# Fitting a helical minibinder to odorant-binding protein 99a

The target is general odorant-binding protein 99a from Sciaroidea: MKYFIFTVLLAAMVYTDHDHWQIQTAENLQSYREVCVAEHGITPEQIAKYKSWNFPDDDKTHSYINCIFKKMGLFDDATGFNVDHLVLQLGQNQNKDEVKAKIEKCAEKNENNDSPAVWTYRGMKCFIGENLPLVQTSLKKSS

The starting binder has 65 residues: QEEEEEEEEEERRREEERLAQAARILATIAYMLFGPDDDEDDETEEEEIERMARRLMAFARRAQQ

The two are predicted to dock like this:
């Protein structure tokens, strides 16, 4: 009986800490992709496009990206991108101030008052654009 | 002369860190949205990074059109 009461108190403490988000693992991501593919009817052909870095500007692609970001706790339809979670997820073993600056440039831009799905898609494209020039410059020097 | 060499080496290290940061951010986004590449069991880490960089270059050219 003493241990049962102690266990209940520990569970209550966990429930009162609602914002205890943690970095999402490869197993989490695999599960989220499976769920979001099924929920939004994503086809193998669409997955092949995504693997070639081709994200068409269409409703299914917008909704898929939105689904992934929400499942990971990186986006909320009412409040937008969670900058702190994005910094932790994308900035692992990196200078978090620099990663945060890149994320903040993209995470607050809903100037068109887009739907949550379109808003997520635009942010994702912005995140890619903030990092791609550095890779392009390096590849050019390496050749 | 030693100060110039030290500054050049430090700047080269900072450039490598910025590239590594950019590559990791992009790789994480890729992994989130479409997962690992299942085809390359024997690929070294260096080969994987180079292949990822080539795929990102192709994406960049497509995005600019």
């Amino acid at each position: 009986m003493k241990y049962f009461i102690f266990t209940v108190l520990l569970a209550a403490m966990v429930y009162t800490d609602h914002d205890h988000w943690q970095i999402q693992t490869a197993e989490n991501l695999q599960s989220y992709r499976e769920v979001c593919v099924a929920e939004h009817g994503i086809t193998p052909e669409q997955i092949a496009k995504y693997k070639s870095w081709n994200f068409p500007d269409d409703d299914k692609t917008h909704s898929y990206i939105n689904c992934i970001f929400k499942k990971m706790g990186l986006f909320d339809d009412a409040t937008g991108f969670n900058v702190d979670h994005l910094v932790l997820q994308l900035g692992q073993n990196q200078n978090k101030d620099e990663v945060k600056a890149k994320i903040e440039k993209c995470a607050e831009k809903n100037e068109n008052n887009d739907s949550p799905a379109v808003w997520t898609y635009r942010g994702m494209k912005c995140f890619i654009g903030e990092n791609l020039p550095l890779v392009q410059t390096s590849l050019k020097k390496s050749s | 002369q030693e100060e110039e060499e030290e500054e050049e080496e430090e700047e080269r290290r900072r450039e490598e860190e910025r590239l590594a940061q950019a590559a990791r951010i992009l790789a994480t986004i890729a992994y989130m949205l479409f997962g690992p590449d299942d085809d390359e069991d024997d690929e070294t880490e260096e080969e994987e990074i180079e292949r990822m960089a080539r795929r990102l270059m192709a994406f960049a050219r497509r995005a600019q059109q």

The site centres on a hydrophobic pocket lined by target F55, I68, F69, M72, M124 and I128. Target W53 stands on one flank, Q94, E98 and K102 form a polar edge, and a C-terminal helical stretch runs from N131 to S142. The binder's first helix supplies most of the contacts, while its second reaches target W53, L132 and L139.

All structures and effects on binding described here are computed, not measured. Each step mutates the incumbent, the best design so far.

## The pocket and its rim

Step 1 introduces L33D/F59M, and with these mutations the binder is predicted to grip the target worse. Binder L33 had nestled against target F55, I68 and M124, and binder F59 against target W53 and L132. The variant cannot be placed reliably, so its contacts are unknown. Stripping water from an aspartate to bury it is a plausible cost, though the mutations are not tested separately. The starting design stays.

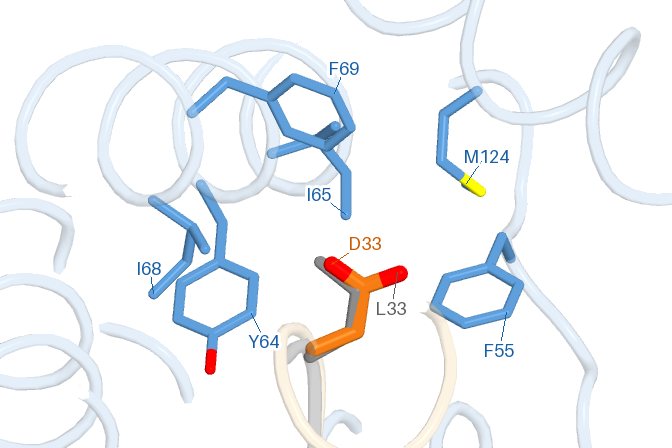
L33D near target F55, I68 and M124, with the old side chain gray, the new one orange and target residues blue. Each close-up shows one of several predicted models, with close polar atoms joined by dashes; a bond that most other predictions lack is treated as absent in the text.

Step 2 makes A22I/T28V/M32K/R55E, which would seem to leave predicted affinity lower. Binder M32 had lain among target L29, F69, M72 and L74, while binder A22 met target N131 and L134, and binder T28 met target L90. No dependable pose emerges. Lysine is flexible like methionine, but its charged tip probably suits these oily neighbours poorly. The set is dropped.

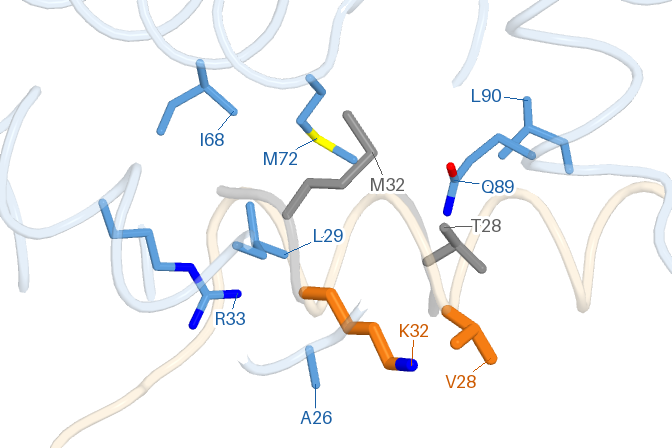
M32K and T28V with target L29, I68, M72 and L90.

In step 3, the modelled R18E/D42E/F59M/Q64A variant binds about as favorably as the incumbent, which remains. Binder M59 gives up the phenylalanine's contacts with target W53 and L132, and the other mutated positions at most graze the target. The ring at 59 thus looks dispensable, pointing to L33D as the likelier problem in step 1.

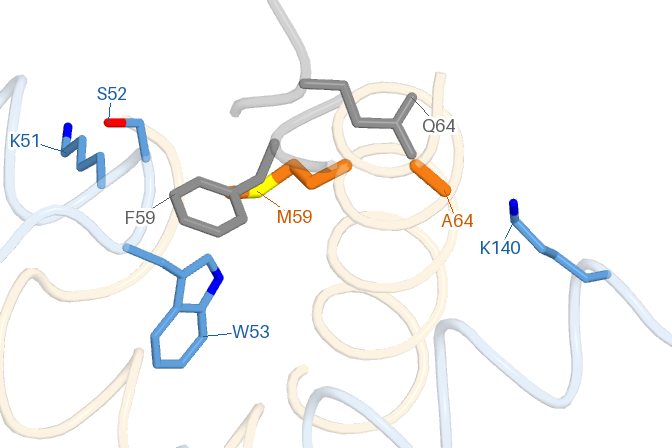
F59M and Q64A with target W53 and K140, the old binder laid onto the new pose.

Step 4 brings E16L/T28M. Think of it as a predicted upgrade to binding. Binder position 16 has no lasting contact before or after. Binder M28 rests on target L90, as the threonine did, and binder I29 gains a contact with target I128. A longer, nonpolar side chain at 28 may seat the helix better, although its share is not isolated. Both mutations are carried forward.

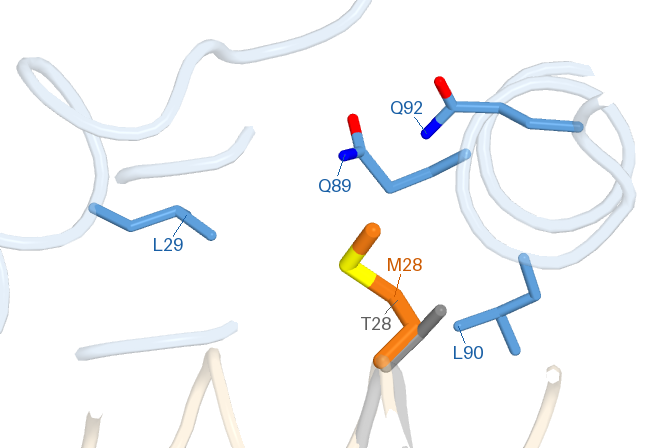
T28M beside target L29, Q89, L90 and Q92.

## The middle of the first helix

In step 5, the L19F/I25K/P36V/L56Y variant is predicted to be a far weaker binder than the incumbent. Binder L19 had covered target L134, V135 and S138, binder I25 had met target N131, and binder L56 had leaned on target W53. A lysine at 25 might be repelled by nearby target K102, and the new rings might crowd their neighbours, but there is no trustworthy pose to decide. Nothing is kept.

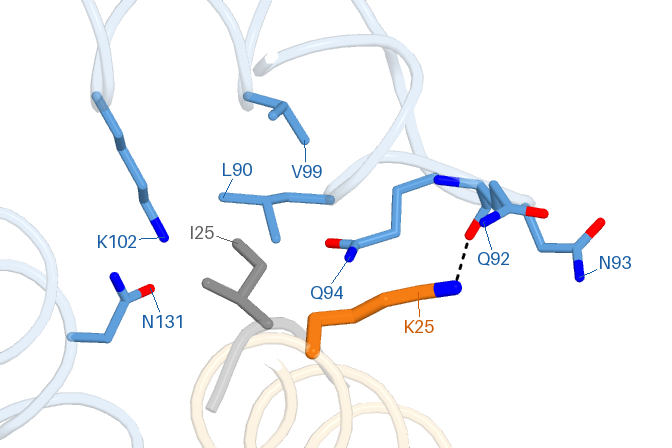
I25K among target L90, Q94, K102 and N131.

With L19A/L56I, in step 6, the binder is expected to grip the target about the same. Binder A19 only brushes the patch that leucine covered, while I56 maintains the contact with target W53. Elsewhere, binder Q64 gains contacts with target L139 and K140, and binder I29 loses target I128. Bulk at 19 appears unnecessary, but the incumbent holds.

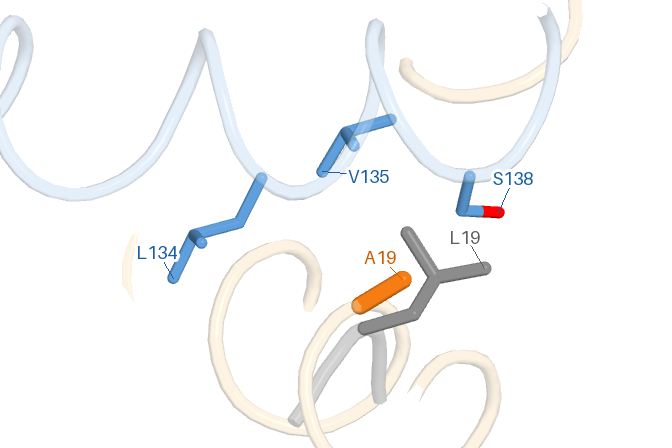
L19A opposite target L134, V135 and S138.

Step 7 makes I25Q/E45M, and it would seem that computed affinity is higher. Where isoleucine touched target N131, binder Q25 lies against target L90 and F127 and hydrogen-bonds to Q94 and K102. Glutamine plausibly suits this boundary, offering a carbon stem to the nonpolar side and an amide to the polar one. Binder M45 adds target T25 to an existing contact with A26, while binder Q21 loses its hydrogen bonds to target E98 and K102. Both mutations enter the incumbent.

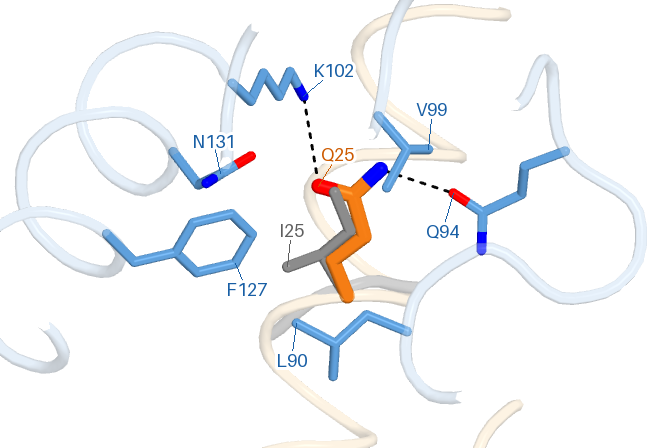
I25Q with target L90, Q94, K102 and F127.

## The pocket walls

In step 8, the modelled E15H/L19A/I29L/F34L variant binds more favorably than the incumbent. Binder I29 had most recently touched target F127; leucine instead reaches target F69, M124 and I128. The two side chains are the same size, so branching farther from the backbone may be what fits this wall. Binder L34 retains target Y50 and K51 and adds I47. Binder H15 settles against target S138 as binder A19 eases away from it. All four mutations are adopted and share the credit.

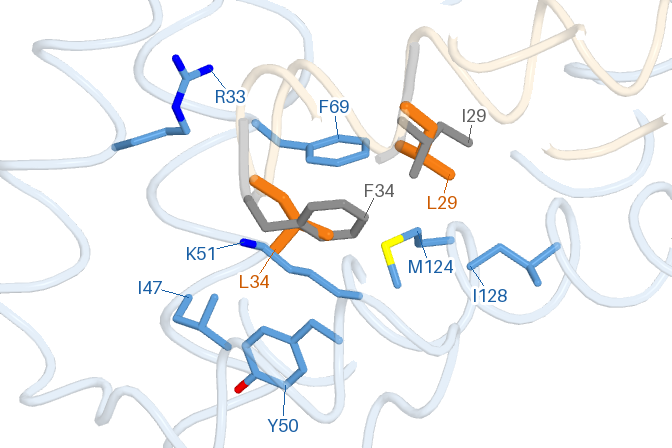
F34L and I29L with target I47, Y50, K51, F69, M124 and I128.

Step 9 tries L33E/L34I, best thought of as a predicted downgrade to binding. Binder E33 preserves the backbone hydrogen bond to target Y64 and the contact with F55, but loses leucine's packing against target Y64, I65 and I68. Binder I34 trades target I47 for F55. As in step 1, a carboxylate seems ill suited to this nonpolar recess. Both leucines stay.

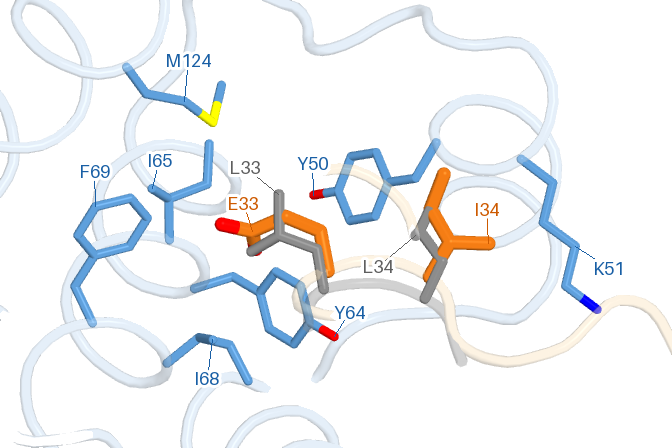
L33E and L34I near target Y50, K51, Y64, I65 and I68.

As a variant of the incumbent, step 10's L16F/R24Y/L29T/L33A is computed to be a much weaker binder. Binder L16 and R24 had only skimmed the target, whereas L29 and L33 had engaged much of the pocket lining. The new arrangement is uncertain, but shrinking both leucines probably leaves hydrophobic space unfilled. The variant is discarded.

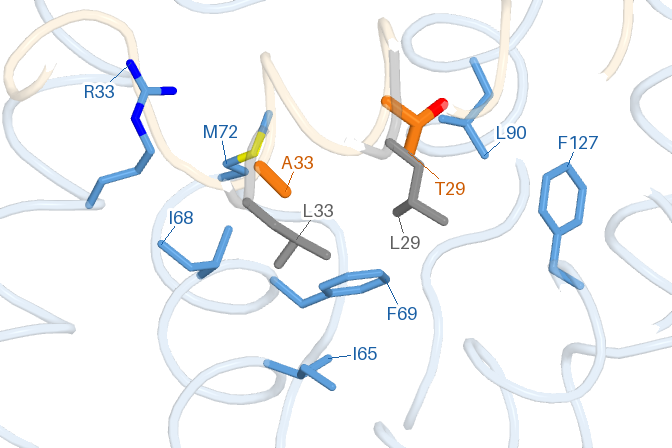
L33A and L29T with target I65, I68, F69 and F127, the variant laid onto the earlier design's pose.

With A22P/R24K/L33M/E46D, in step 11, the predicted grip is worse. Binder M33 still occupies the pocket, gaining target F69 and M124 but losing packing against F55 and Y64. Binder D46 lacks the glutamate's hydrogen bond to target N93. Binder P22 touches more of the target than alanine did, yet proline cannot donate a helical backbone hydrogen bond and may distort the first helix. Any of these could contribute, and the incumbent stands.

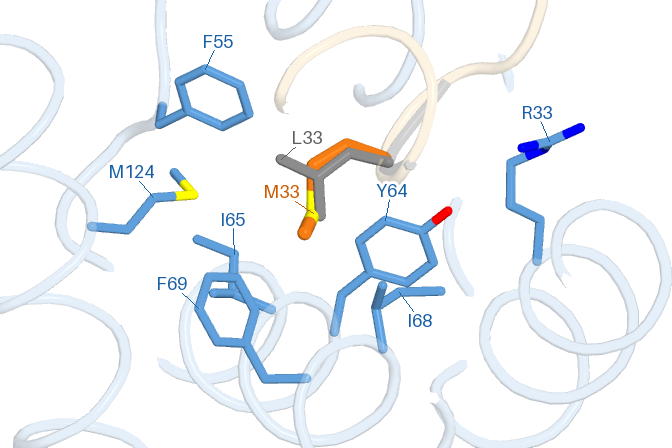
L33M among target F55, Y64, I65, I68, F69 and M124.

Step 12, Q25M/L29N/Y31K/P36A, would seem to leave predicted affinity far lower. It removes the binder amide that bonded to target Q94 and K102, puts a polar group where leucine met target F69, M124 and I128, and replaces the tyrosine resting on target L29. Without a credible pose, these remain candidate causes. None of the mutations is retained.

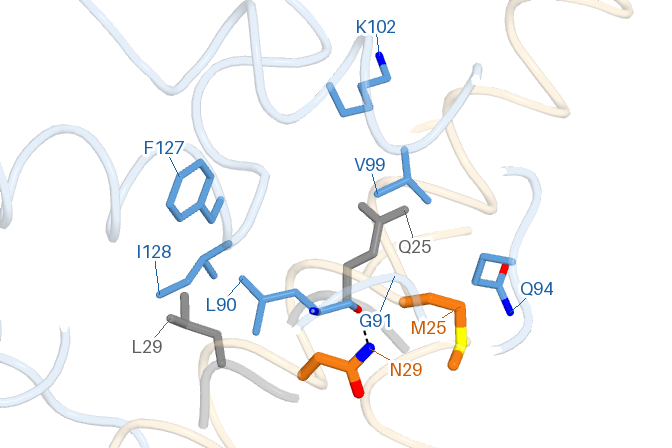
Q25M and L29N with target Q94, K102, F127 and I128.

In the complex modelled for step 13, Q25M/L33V binds less favorably than the incumbent. Binder M25 fits against target V99, K102 and F127, but the glutamine's hydrogen bonds are gone. The shorter binder V33 keeps target Y64 and I65 while losing F55 and I68. Hydrophobic character alone seems insufficient at this pair of positions, and Q25 and L33 remain.

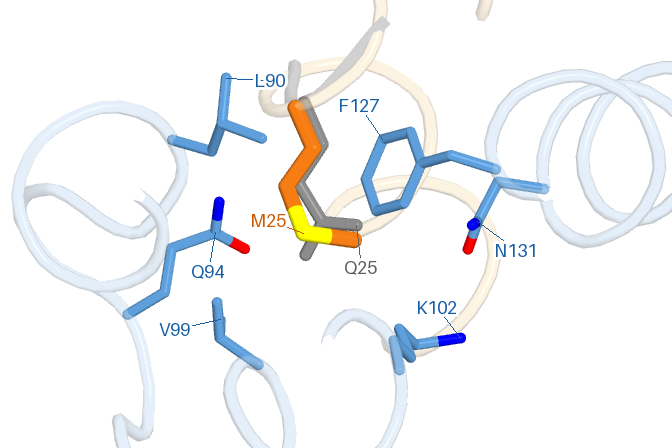
Q25M beside target Q94, V99, K102 and F127.

## The polar edge and the second helix

Step 14 makes Q21N/R61D. Think of this pair as roughly neutral for predicted binding. Binder N21 sits more firmly against target Q94, though binder Q25 loses its packing there, and binder D61 largely withdraws from target L139. These surface changes may offset each other or simply matter little. The incumbent is unchanged.

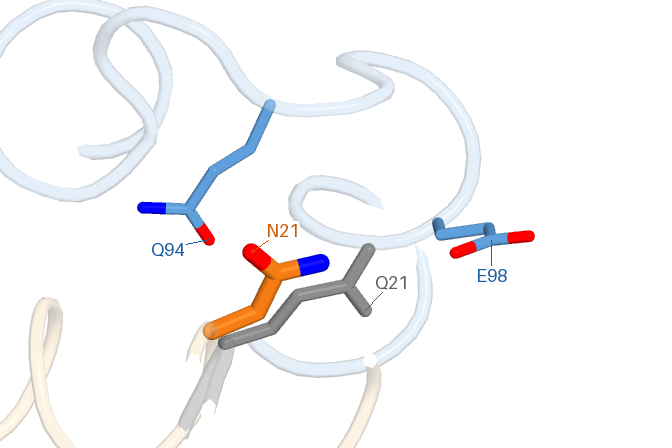
Q21N next to target Q94 and E98.

In step 15, R24Y/M57L is predicted to be about as effective a binder as the incumbent. Binder Y24 turns a glancing contact with target Q92 into a closer one, and binder L57 does likewise with target L139. Other contacts come and go, including the loss of binder H15 against target S138. Closer packing at these edges brings no evident net gain, and the pair is not adopted.

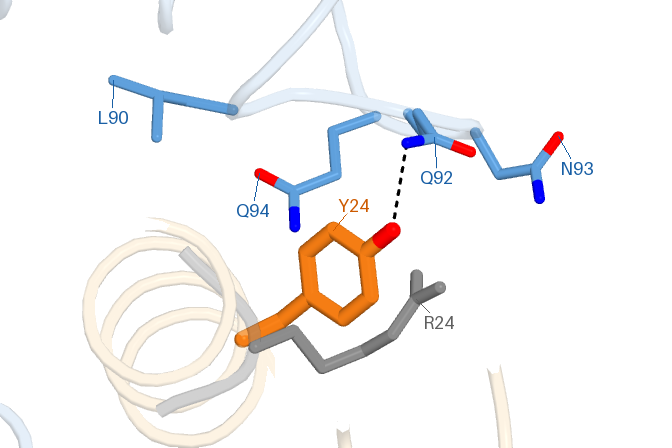
R24Y near target L90, Q92, N93 and Q94.

With A23G/R61Q, in step 16, the binder is expected to hold the target less well. Binder position 23 still grazes target V135, and 61 still meets target L139, so the local contacts explain little. However, binder A60 and Q64 lose target L139, and Q64 also loses target K140. Glycine's flexibility may weaken the first helix and unsettle the second. Neither mutation is kept.

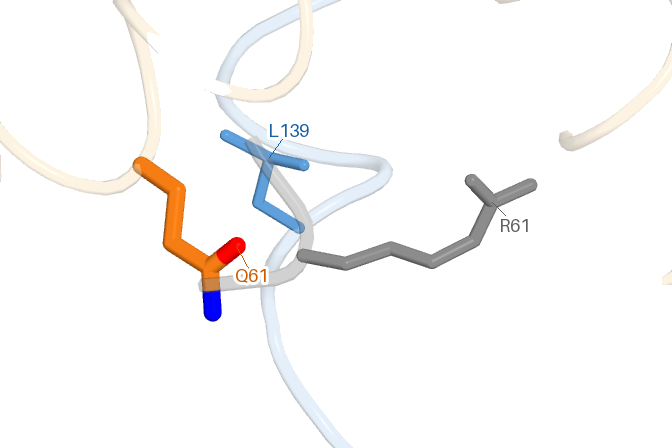
R61Q with target L139, the old binder laid onto the new pose.

Step 17 introduces R24N/L29Y, which appears to leave computed affinity much lower. Binder Y29 lies against target L90 and F127 in place of F69, M124 and I128, and binder Q25 loses both target F127 and its hydrogen bond to K102. Binder position 24 remains marginal and tolerated a change in step 15, so the likelier cause is a tyrosine too large for leucine's niche. The incumbent stays.

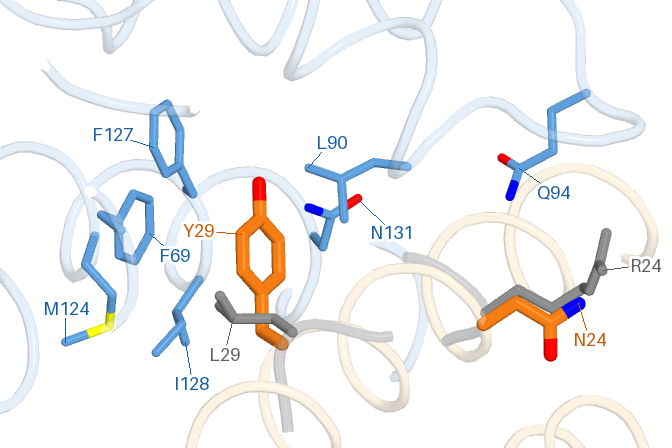
L29Y and R24N with target F69, L90, Q94, M124, F127 and I128.

In step 18, the modelled Q21R/L56I variant binds more favorably than the incumbent. Where glutamine made only light contact, binder R21 lies along target Q94 and forms a salt bridge with E98. Binder position 56 shifts from target V135 to W53, and binder R12 and H15 engage target S142. Since L56I was part of a neutral pair in step 6, the arginine is the more plausible contributor, although the background has since changed. Both mutations are kept.

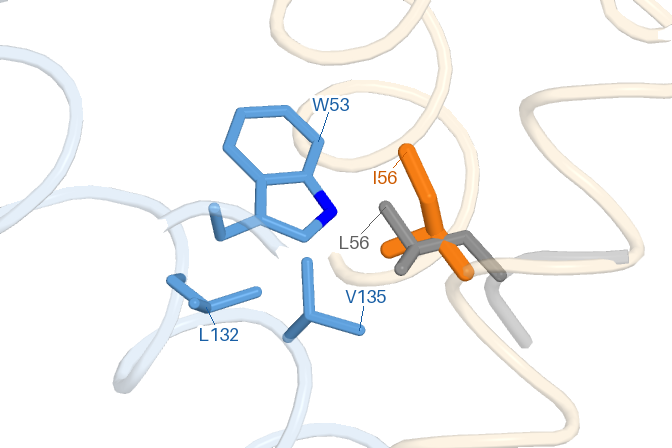
L56I with target W53, L132 and V135.

## The assembled interface

The best design carries E15H/E16L/L19A/Q21R/I25Q/T28M/I29L/F34L/E45M/L56I and is predicted to bind far better than the start, with a confidently modelled interface.

Its sequence is: QEEEEEEEEEERRRHLERAARAARQLAMLAYMLLGPDDDEDDETMEEEIERMARRIMAFARRAQQ

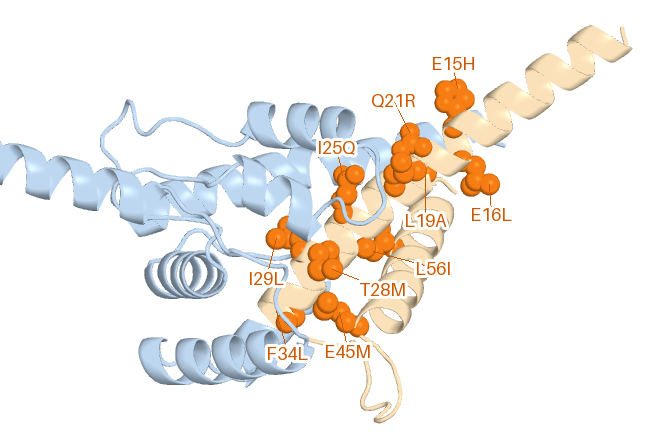
The whole final complex, with the target pale blue, the binder pale orange and side chains that differ from the start as orange spheres.

## What the target wants

The predictions favor a helix that fills the pocket with nonpolar side chains of the appropriate shape: leucine at binder 29 for target F69, M124 and I128, and leucine at binder 33 for target F55, I65 and I68. Binder M28, M32 and L34 extend that surface. Binder L26 and A30 cover target W53, although neither is varied.

At the polar edge, the favored designs have glutamine at binder 25, hydrogen-bonding to target Q94 and K102, and arginine at binder 21, pairing with target E98. Binder positions 19, 24, 57 and 59 appear more forgiving.

Because the mutations come in groups, these preferences are inferences. On that footing, the predictions argue against charge at binder 32 or 33, smaller or polar residues at 29 or 33, a bulky ring at 29, lysine or methionine at 25, and proline or glycine in the middle of the first helix.